Engineer: Which part of the target does this nanobody cover? The target is a STAS/SEC14 domain-containing protein from Rhodobacterales, and the sequence may be just one domain of it.
Target sequence: MSVDFRILPRRGLVYIRYDGLATVRDSLAAFDRYARHPDCRPGQKQLVDLSRITAYDRDFPKLFELQARKADVFMAEGAQTLVMYYAPTKITQEIAHLVERSWEPFPAVVALVQANEADALALLGQKETSFEELLAAAV
Starting nanobody, our first baseline: QVQLQESGGGLVQPGGSLRLSCAASGDTSSILLIGWYRQSPGKQRELVATISDDGTTFHVYSVKGRFTISRENAKNAWYLQMNSLKPEDTGVYYCHAFTEDFTHSWGQGTQVTVSS

Backbone model:
């Protein structure tokens, strides 16, 4: 699976990491697993680590289907969801721009892009300055 | 730039039908995907259906089997056929275009009211 996630329930946070080729198909499959996970809750902040992506597909119809399905889950009980894209390289900035723009029709989602781990975590209200530190502290 | 104009909204009884039209002008060759969205009173705007430039469609579950998005052969007009209308389908319907430069264009909306 080119994408996986870890829920940090006490922080109200989900860490998502892509590896290699990012496809909308794999994103749909990972999201389905998250939506069925017993620790899934409306309003959980989404920290999306794009840093290991080397390529991505351009399946725009499926991308909008994915965002519609995410919005249904994220909007449950009137929640608004913060989605942070960590995009430290030029290719990941391109991907982050595309996905941030894809959220424009979906007002319950606030999408942000950062190139620095500490800045991304600070905007998510986390005191750790690296993802490694964050994930180690949550064990 | 793409400009969109909706038409075809109105008042209809439950179980009735309406066909919404969306006409596009400007840089229409840049359109990758057309969508219909709706906004009910007191709710956020939600996706209803999409059609891509290759003809691939998607319909949300609540309208699947009742609504059909389609396009005219000339590629500058799109339709939303709405059958078996319910009171919960009431809202303002917006045409949406997503283009090659990742910009979004919206029409001004057309009102659909389903009531006795």
């Amino acid at each position: 699976m080119s994408v996986d996630f870890r829920i940090l329930p006490r922080r109200g946070l989900v860490y998502i990491r892509y590896d290699g080729l990012a496809t909308v198909r794999d994103s749909l499959a990972a999201f389905d697993r998250y939506a069925r996970h017993p620790d899934c809750r409306p309003g959980q902040k989404q920290l999306v680590d794009l840093s290991r992506i080397t390529a991505y597909d351009r399946d725009f119809p499926k991308l909008f289907e994915l965002q519609a399905r995410k919005a249904d889950v994220f909007m449950a009980e009137g929640a608004q969801t913060l989605v942070m894209y960590y995009a430290p390289t030029k290719i990941t900035q391109e991907i982050a721009h595309l996905v941030e723009r894809s959220w424009e029709p979906f007002p319950a989602v606030v999408a942000l892009v950062q190139a620095n781990e500490a800045d991304a975590l600070a905007l998510l209200g986390q005191k750790e300055t690296s993802f490694e530190e964050l994930l180690a502290a949550a064990v | 730039q793409v400009q969109l104009q909706e038409s075809g909204g109105g008042l209809v009884q439950p179980g009735g039908s309406l066909r919404l039209s969306c006409a596009a002008s400007g840089d229409t060759s840049s359109i990758l995907l057309i969508g219909w969205y709706r906004q009910s009173p007191g709710k956020q705007r939600e996706l209803v259906a999409t059609i891509s430039d290759d003809g691939t469609t998607f319909h949300v579950y609540s309208v699947k089997g009742r609504f059909t998005i389609s396009r005219e052969n000339a590629k500058n007009a799109w339709y939303l056929q709405m059958n078996s209308l319910k009171p919960e389908d009431t809202g303002v319907y917006y045409c949406h275009a997503f283009t090659e430069d990742f910009t979004h264009s919206w029409g001004q909306g057309t009102q659909v009211t389903v009531s006795s």

Analyst: It covers a mostly helical surface. One helical stretch offers F60, P61, F64, E65 and A68, a second offers H97, L98, R101, S102 and E104, and the loop residues R58, D59, P105 and F106 sit beside them. So there is a greasy centre, with F60 and F64 prominent, and charged groups around it. On the binder, numbered sequentially along the chain, CDR1 (L32, L33) and CDR3 (F98, F102, H104) meet the centre, CDR2 (S52, F58) lies along P61 and E65, and framework residues Y37, Q44, L47 and W106 add contacts. The structures and the verdicts on binding are both computer predictions, not measurements, so whether any of these designs really binds is unknown.

Engineer: Start in CDR3 with H104→E. What does the histidine do?

Analyst: H104 touches the target's F64, E104 and P105, and its side chain hydrogen-bonds to E104 and to the backbone of R101. With glutamate there, predicted binding is reduced. The model gives no pose firm enough to read new contacts from. A likely reason is charge: the new acid would face the target's own acid, E104.

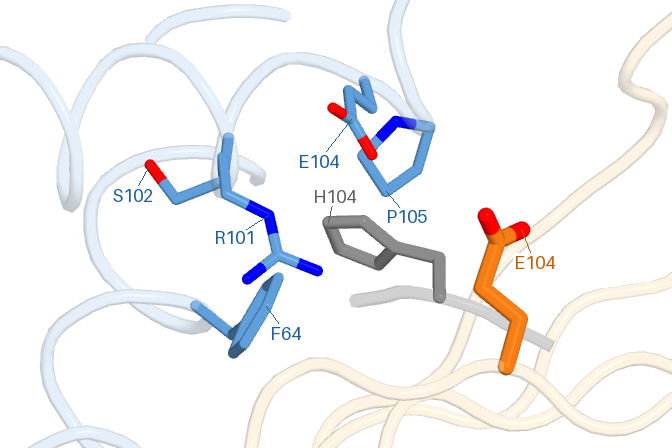
Close-up of H104→E, with the old side chain in gray, the new one in orange and target residues F64, R101, S102, E104 and P105 in blue. These views use one predicted model apiece and draw its polar contacts as dashes; a bond that most other predictions lack is treated as absent in the text.

Engineer: Now CDR2. S52 is a small residue resting against the target's P61. What about S52→M?

Analyst: The mutant is predicted to bind more weakly than the baseline, and its placement on the target is too uncertain to interpret. Methionine is longer and greasier than serine, so there may be little room for it beside P61, though that is only an inference.

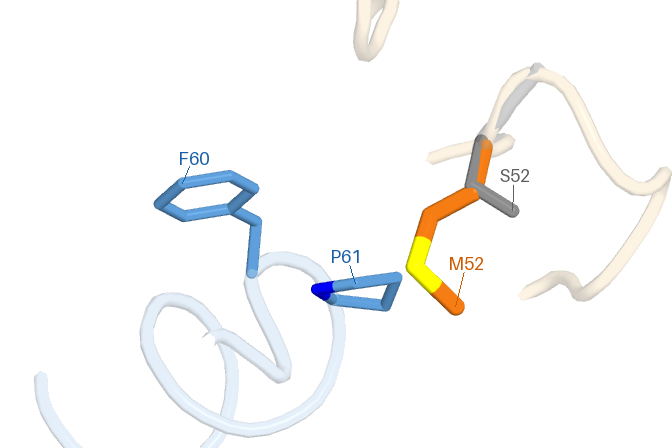
Close-up of S52→M, laid onto the earlier design's pose, with target residues F60 and P61.

Engineer: The next mutant carries four mutations: L32→Y, L33→P, F58→Y and F102→Y. What do the old residues touch?

Analyst: L32 meets F60, L33 meets P61 and F64, and F58 meets E65. F102 touches F60, L98 and R101, and its backbone hydrogen-bonds to R101. The quadruple mutant is expected to be a weaker binder, again without a dependable pose. Proline at 33 is a suspect, since it restricts the backbone, but the four changes came together and none can be blamed.

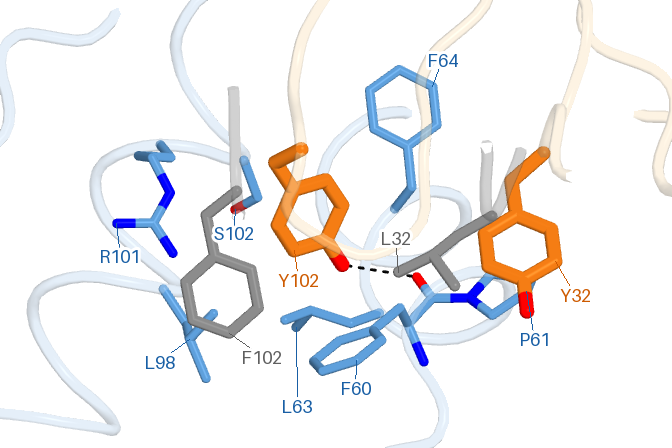
Close-up of F102→Y and L32→Y, with target residues F60, P61, L63, F64, L98, R101 and S102.

Engineer: Take position 33 by itself, then. L33 sits on P61 and F64. What does L33→W do?

Analyst: The modelled interaction gets weaker, and the model cannot say with confidence where the mutant sits. Tryptophan is apolar enough for this greasy patch, so its bulk is the likelier problem.

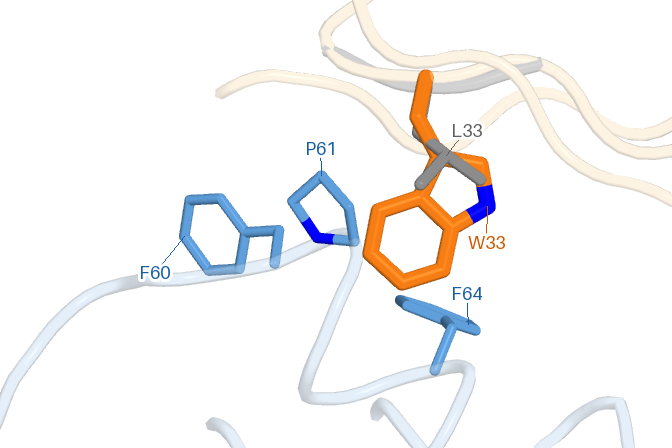
Close-up of L33→W, laid onto the earlier design's pose, with target residues F60, P61 and F64.

Engineer: Back to CDR2, where F58 lies against the target's E65. The mutation is F58→V.

Analyst: Predicted binding is reduced against the baseline, with no trustworthy pose. Valine is much smaller than phenylalanine, so in this version of the interface it may cover too little of the target.

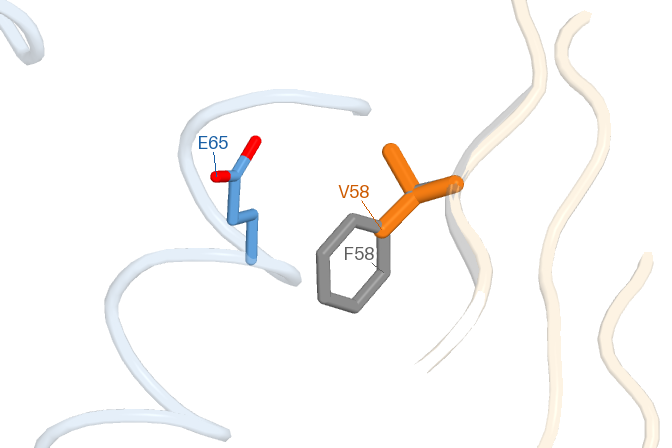
Close-up of F58→V, laid onto the earlier design's pose, with target residue E65.

Engineer: F98, in CDR3, touches both F60 and F64. What happens with F98→I?

Analyst: This mutant is predicted to bind more weakly, and its contacts can't be read reliably. Isoleucine is still greasy, but it has no aromatic ring to set against the two target phenylalanines. That loss is the probable cause.

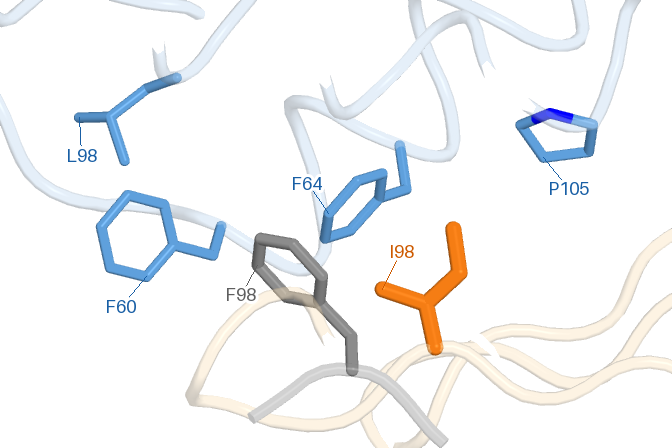
Close-up of F98→I, with target residues F60, F64, L98 and P105.

Engineer: Position 52 again, this time S52→W. The baseline still has the small serine beside P61.

Analyst: The mutation is predicted to diminish binding, and the model does not settle on a believable arrangement. As with methionine, a large and mostly apolar side chain seems poorly suited to this spot.

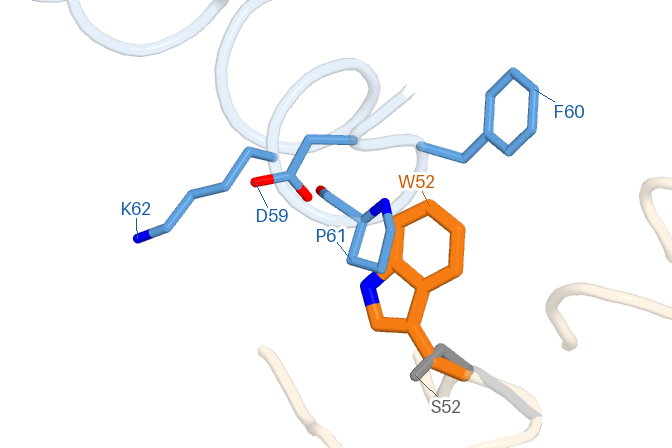
Close-up of S52→W, laid onto the earlier design's pose, with target residues D59, F60, P61 and K62.

Engineer: Then F58→N, which puts a small polar group where the phenylalanine meets E65.

Analyst: Asparagine could in principle hydrogen-bond near E65, yet the mutant is expected to be a weaker binder. No confident contacts emerge. The lost apolar surface probably costs more than the new polarity returns.

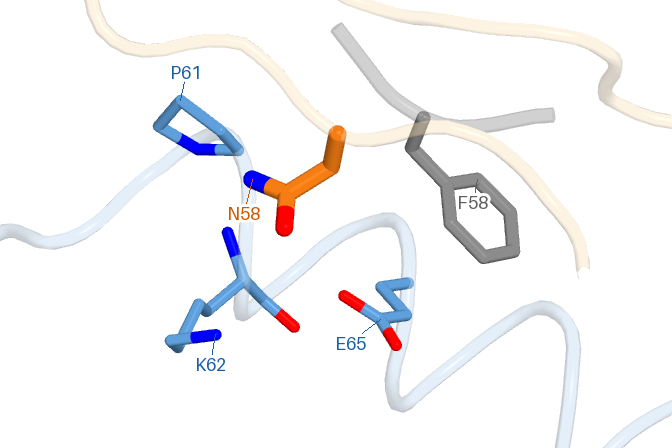
Close-up of F58→N, with target residues P61, K62 and E65.

Engineer: And F58→R? That places a positive charge by the target's acidic E65.

Analyst: On paper the charges match, but the modelled interaction gets weaker, and the pose is too doubtful to show whether arginine ever reaches E65. The contacts therefore don't explain the result. An opposite charge nearby is evidently no guarantee.

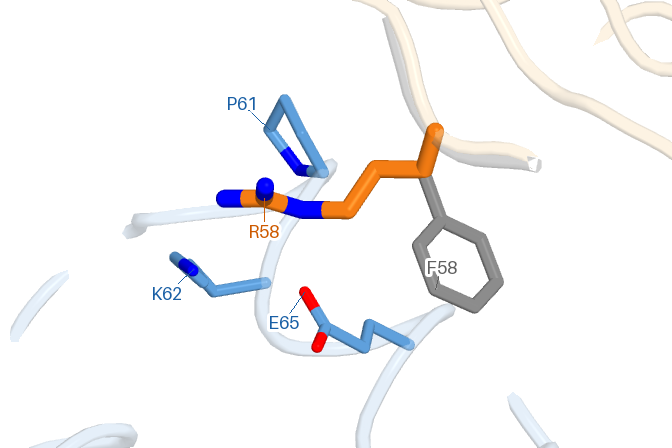
Close-up of F58→R, laid onto the earlier design's pose, with target residues P61, K62 and E65.

Engineer: In CDR1, L32 rests on F60. The mutation is L32→I, a change of shape at nearly constant size and greasiness.

Analyst: Predicted binding is essentially unchanged, so the baseline keeps L32. Isoleucine makes the same contact with F60, as might be expected of two apolar side chains of equal size.

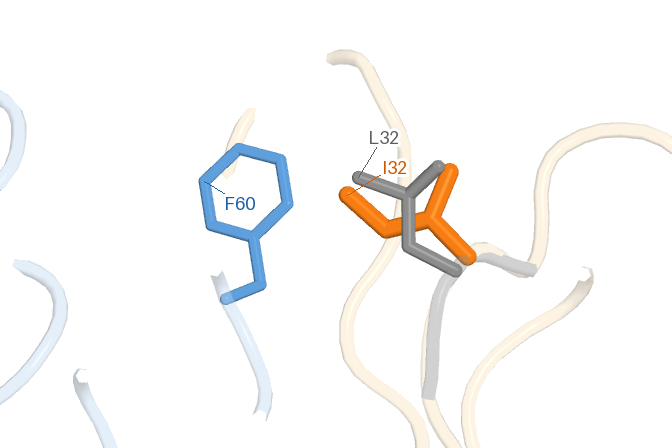
Close-up of L32→I, with target residue F60.

Engineer: What about an aromatic residue at the same place, L32→F, facing the aromatic F60?

Analyst: Ring against ring sounds attractive, but predicted binding is reduced, and the model loses its clear view of the complex. Since leucine and isoleucine are both tolerated here, the extra size of phenylalanine may be the trouble.

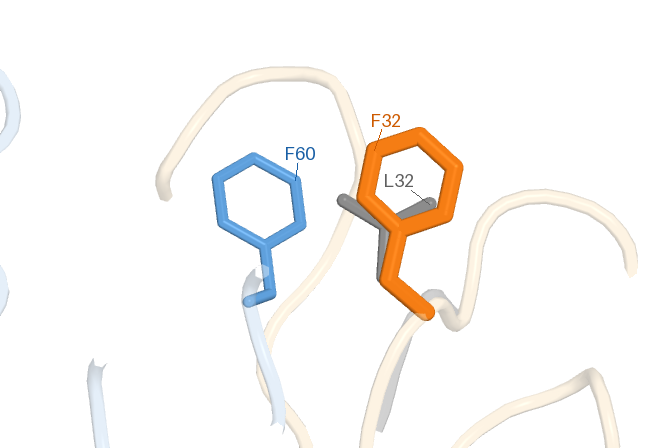
Close-up of L32→F, with target residue F60.

Engineer: Another mutation at 52: S52→N. The serine touches P61 and nothing else.

Analyst: Here predicted binding is improved, and N52 joins the baseline. The asparagine itself makes only faint contact with P61 and E65. Other residues resettle: L32 moves from F60 to P61, L33 loses P61, and F58 leaves E65 for A68 and R69. A modest polar side chain may suit this mixed edge better than a bulky greasy one, but the contacts don't fully account for the gain.

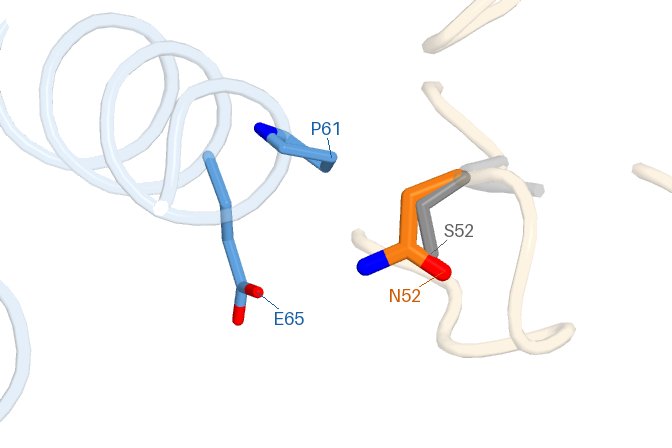
Close-up of S52→N, with the old binder laid onto the new pose and target residues P61 and E65.

Engineer: On that baseline, a mutant with four mutations: L32→I, F58→V, F102→Y and H104→S. What are the old residues doing now?

Analyst: L32 touches P61, and F58 touches A68, R69 and D72. F102 covers F60, L63, L98 and R101, with its backbone hydrogen-bonded to R101. H104 meets F64, E104 and P105 and hydrogen-bonds to the backbone of R101.

The mutant is predicted to bind more tightly, and all four mutations are carried forward. The whole pose shifts. I32 sits on F60, V58 reaches P61 and E65, and L33 regains P61 and adds F60. Y102 keeps the backbone bond to R101, touches H97, and gains a hydrogen bond to R58. S104 hydrogen-bonds to E104. The credit can't be divided. Still, F58→V looked unfavourable alone in the original baseline, so its value seems to depend on its surroundings.

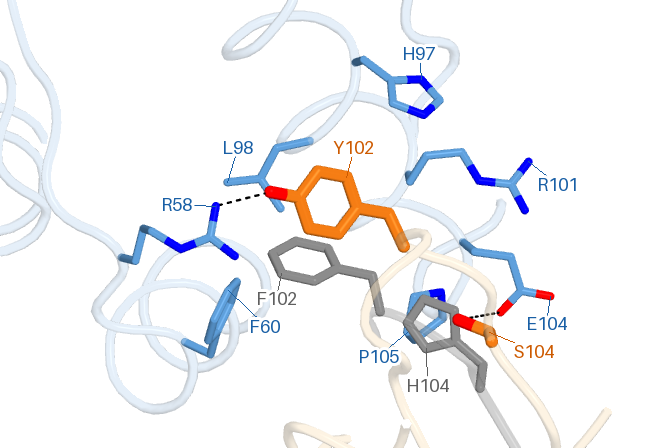
Close-up of F102→Y and H104→S, with target residues R58, F60, H97, L98, R101, E104 and P105.

Engineer: Next, T56→K in CDR2. The threonine only grazes P61.

Analyst: This single mutation is predicted to boost binding by a large margin, so K56 enters the baseline. The lysine forms a salt bridge with the target's D59 and also lies against P61. Pairing its positive charge with that acid is the likely source of the gain.

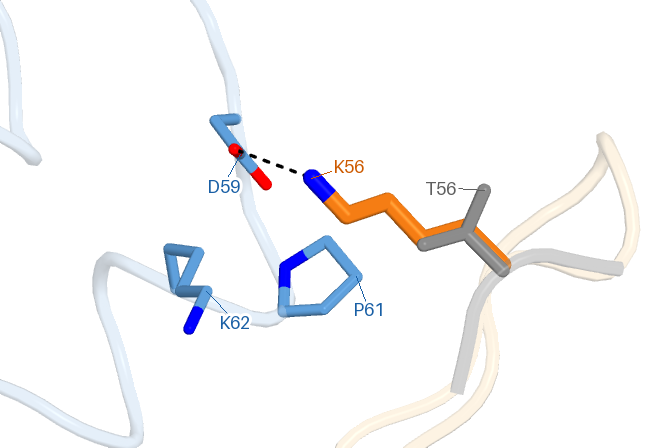
Close-up of T56→K, with target residues D59, P61 and K62.

Engineer: Now Y102→L. The tyrosine hydrogen-bonds to R58, touches F60, H97, L98 and R101, and has its backbone bonded to R101.

Analyst: The mutant is expected to be a far weaker binder, so Y102 stays. L102 still touches F60 and L98, but the contacts with H97 and R101 and both hydrogen bonds are gone. Leucine has no hydroxyl group with which to replace the bond to R58, which probably accounts for part of the loss.

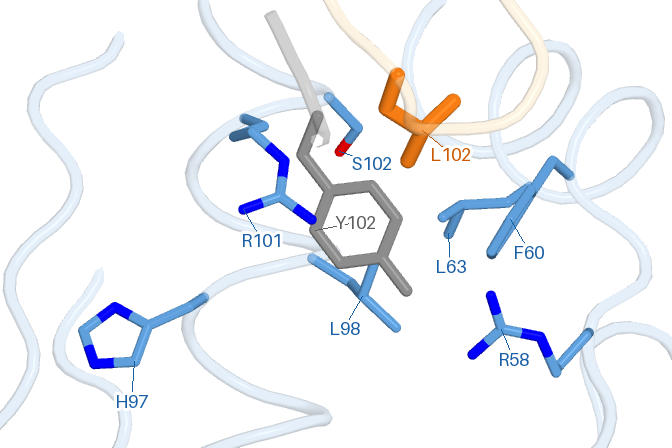
Close-up of Y102→L, with target residues R58, F60, L63, H97, L98, R101 and S102.

Engineer: At 58 the baseline now has valine, touching P61 and E65. What does V58→I do, adding one carbon?

Analyst: Predicted binding is reduced, and valine is retained. I58 touches the same two residues, so its own contacts don't explain the drop. One difference does appear nearby: K56 now sits close to the target's K62, and the two positive charges should repel. That may contribute.

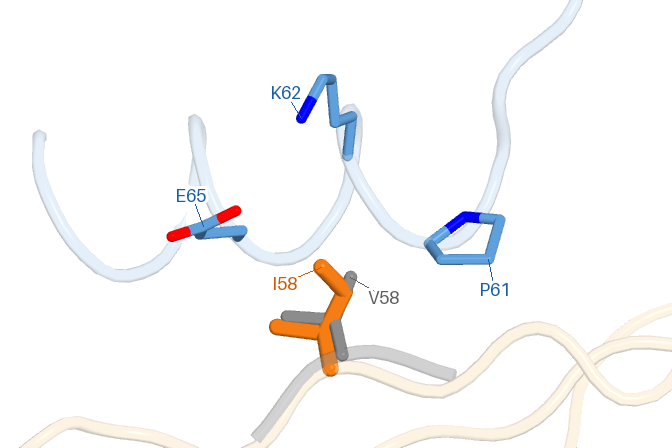
Close-up of V58→I, with target residues P61, K62 and E65.

Engineer: And F98→M? In this baseline F98 touches F60, F64, L98 and R101.

Analyst: The modelled interaction gets much weaker, and F98 remains. The binder shifts, leaving M98 with only slight contact with V113 and Q114, away from the old site. Y102 loses its hydrogen bond to R58, and H96 loses P105. Methionine is greasy but not aromatic, so the ring at 98 may be what helps hold this pose.

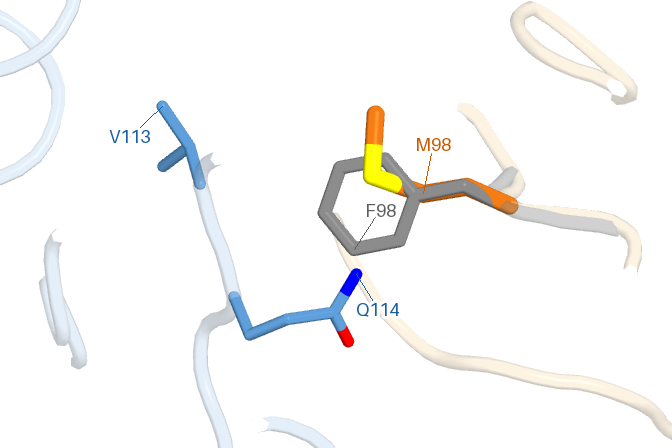
Close-up of F98→M, with the old binder laid onto the new pose and target residues V113 and Q114.

Engineer: Which design comes out on top?

Analyst: The T56→K mutant, which also carries I32, N52, V58, Y102 and S104. It is predicted to bind far more tightly than the starting nanobody, through a confidently modelled interface.
Best design: QVQLQESGGGLVQPGGSLRLSCAASGDTSSIILIGWYRQSPGKQRELVATINDDGKTVHVYSVKGRFTISRENAKNAWYLQMNSLKPEDTGVYYCHAFTEDYTSSWGQGTQVTVSS

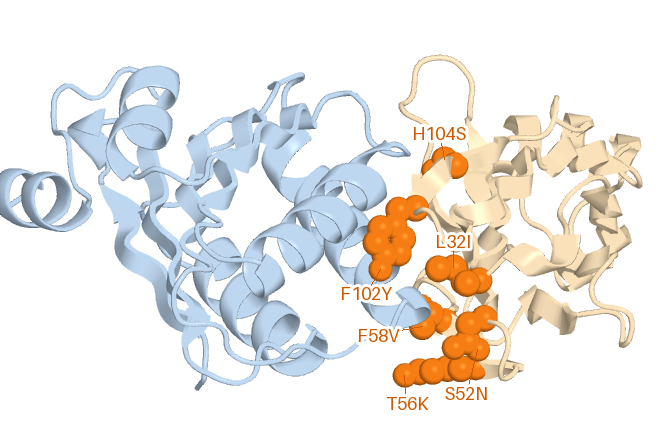
The whole complex, with the target in pale blue, the binder in pale orange and the side chains that differ from the start as orange spheres.

Engineer: So what does this target want from a binder?

Analyst: The predictions favor a greasy core with well-placed polar contacts around it. At 98, keep phenylalanine against F60 and F64; isoleucine and methionine both fare worse. At 32, use a mid-sized apolar residue, leucine or isoleucine, and avoid phenylalanine. At 33, leucine suits P61 and F64, while tryptophan does not.

Around that core, lysine at 56 has the clearest support, because it was tested alone and pairs with D59. At 52, asparagine is favored over serine, and large greasy residues are best avoided. At 102, tyrosine does far better than leucine in the latest baseline, though it first arrived in a group. At 104, avoid an acid facing E104; serine works there, but its separate effect is unknown.

Position 58 depends on context. Valine was unfavorable alone at first, yet it belongs to the best design, where isoleucine does worse. Asparagine and arginine were unfavorable in the original baseline. The framework contacts from Y37, Q44, L47 and W106 were never varied, so the predictions support keeping them but not ranking them. The broad lesson is to fill the greasy centre without overcrowding it, match charges where a partner is within reach, and retest a mutation when the pose around it changes.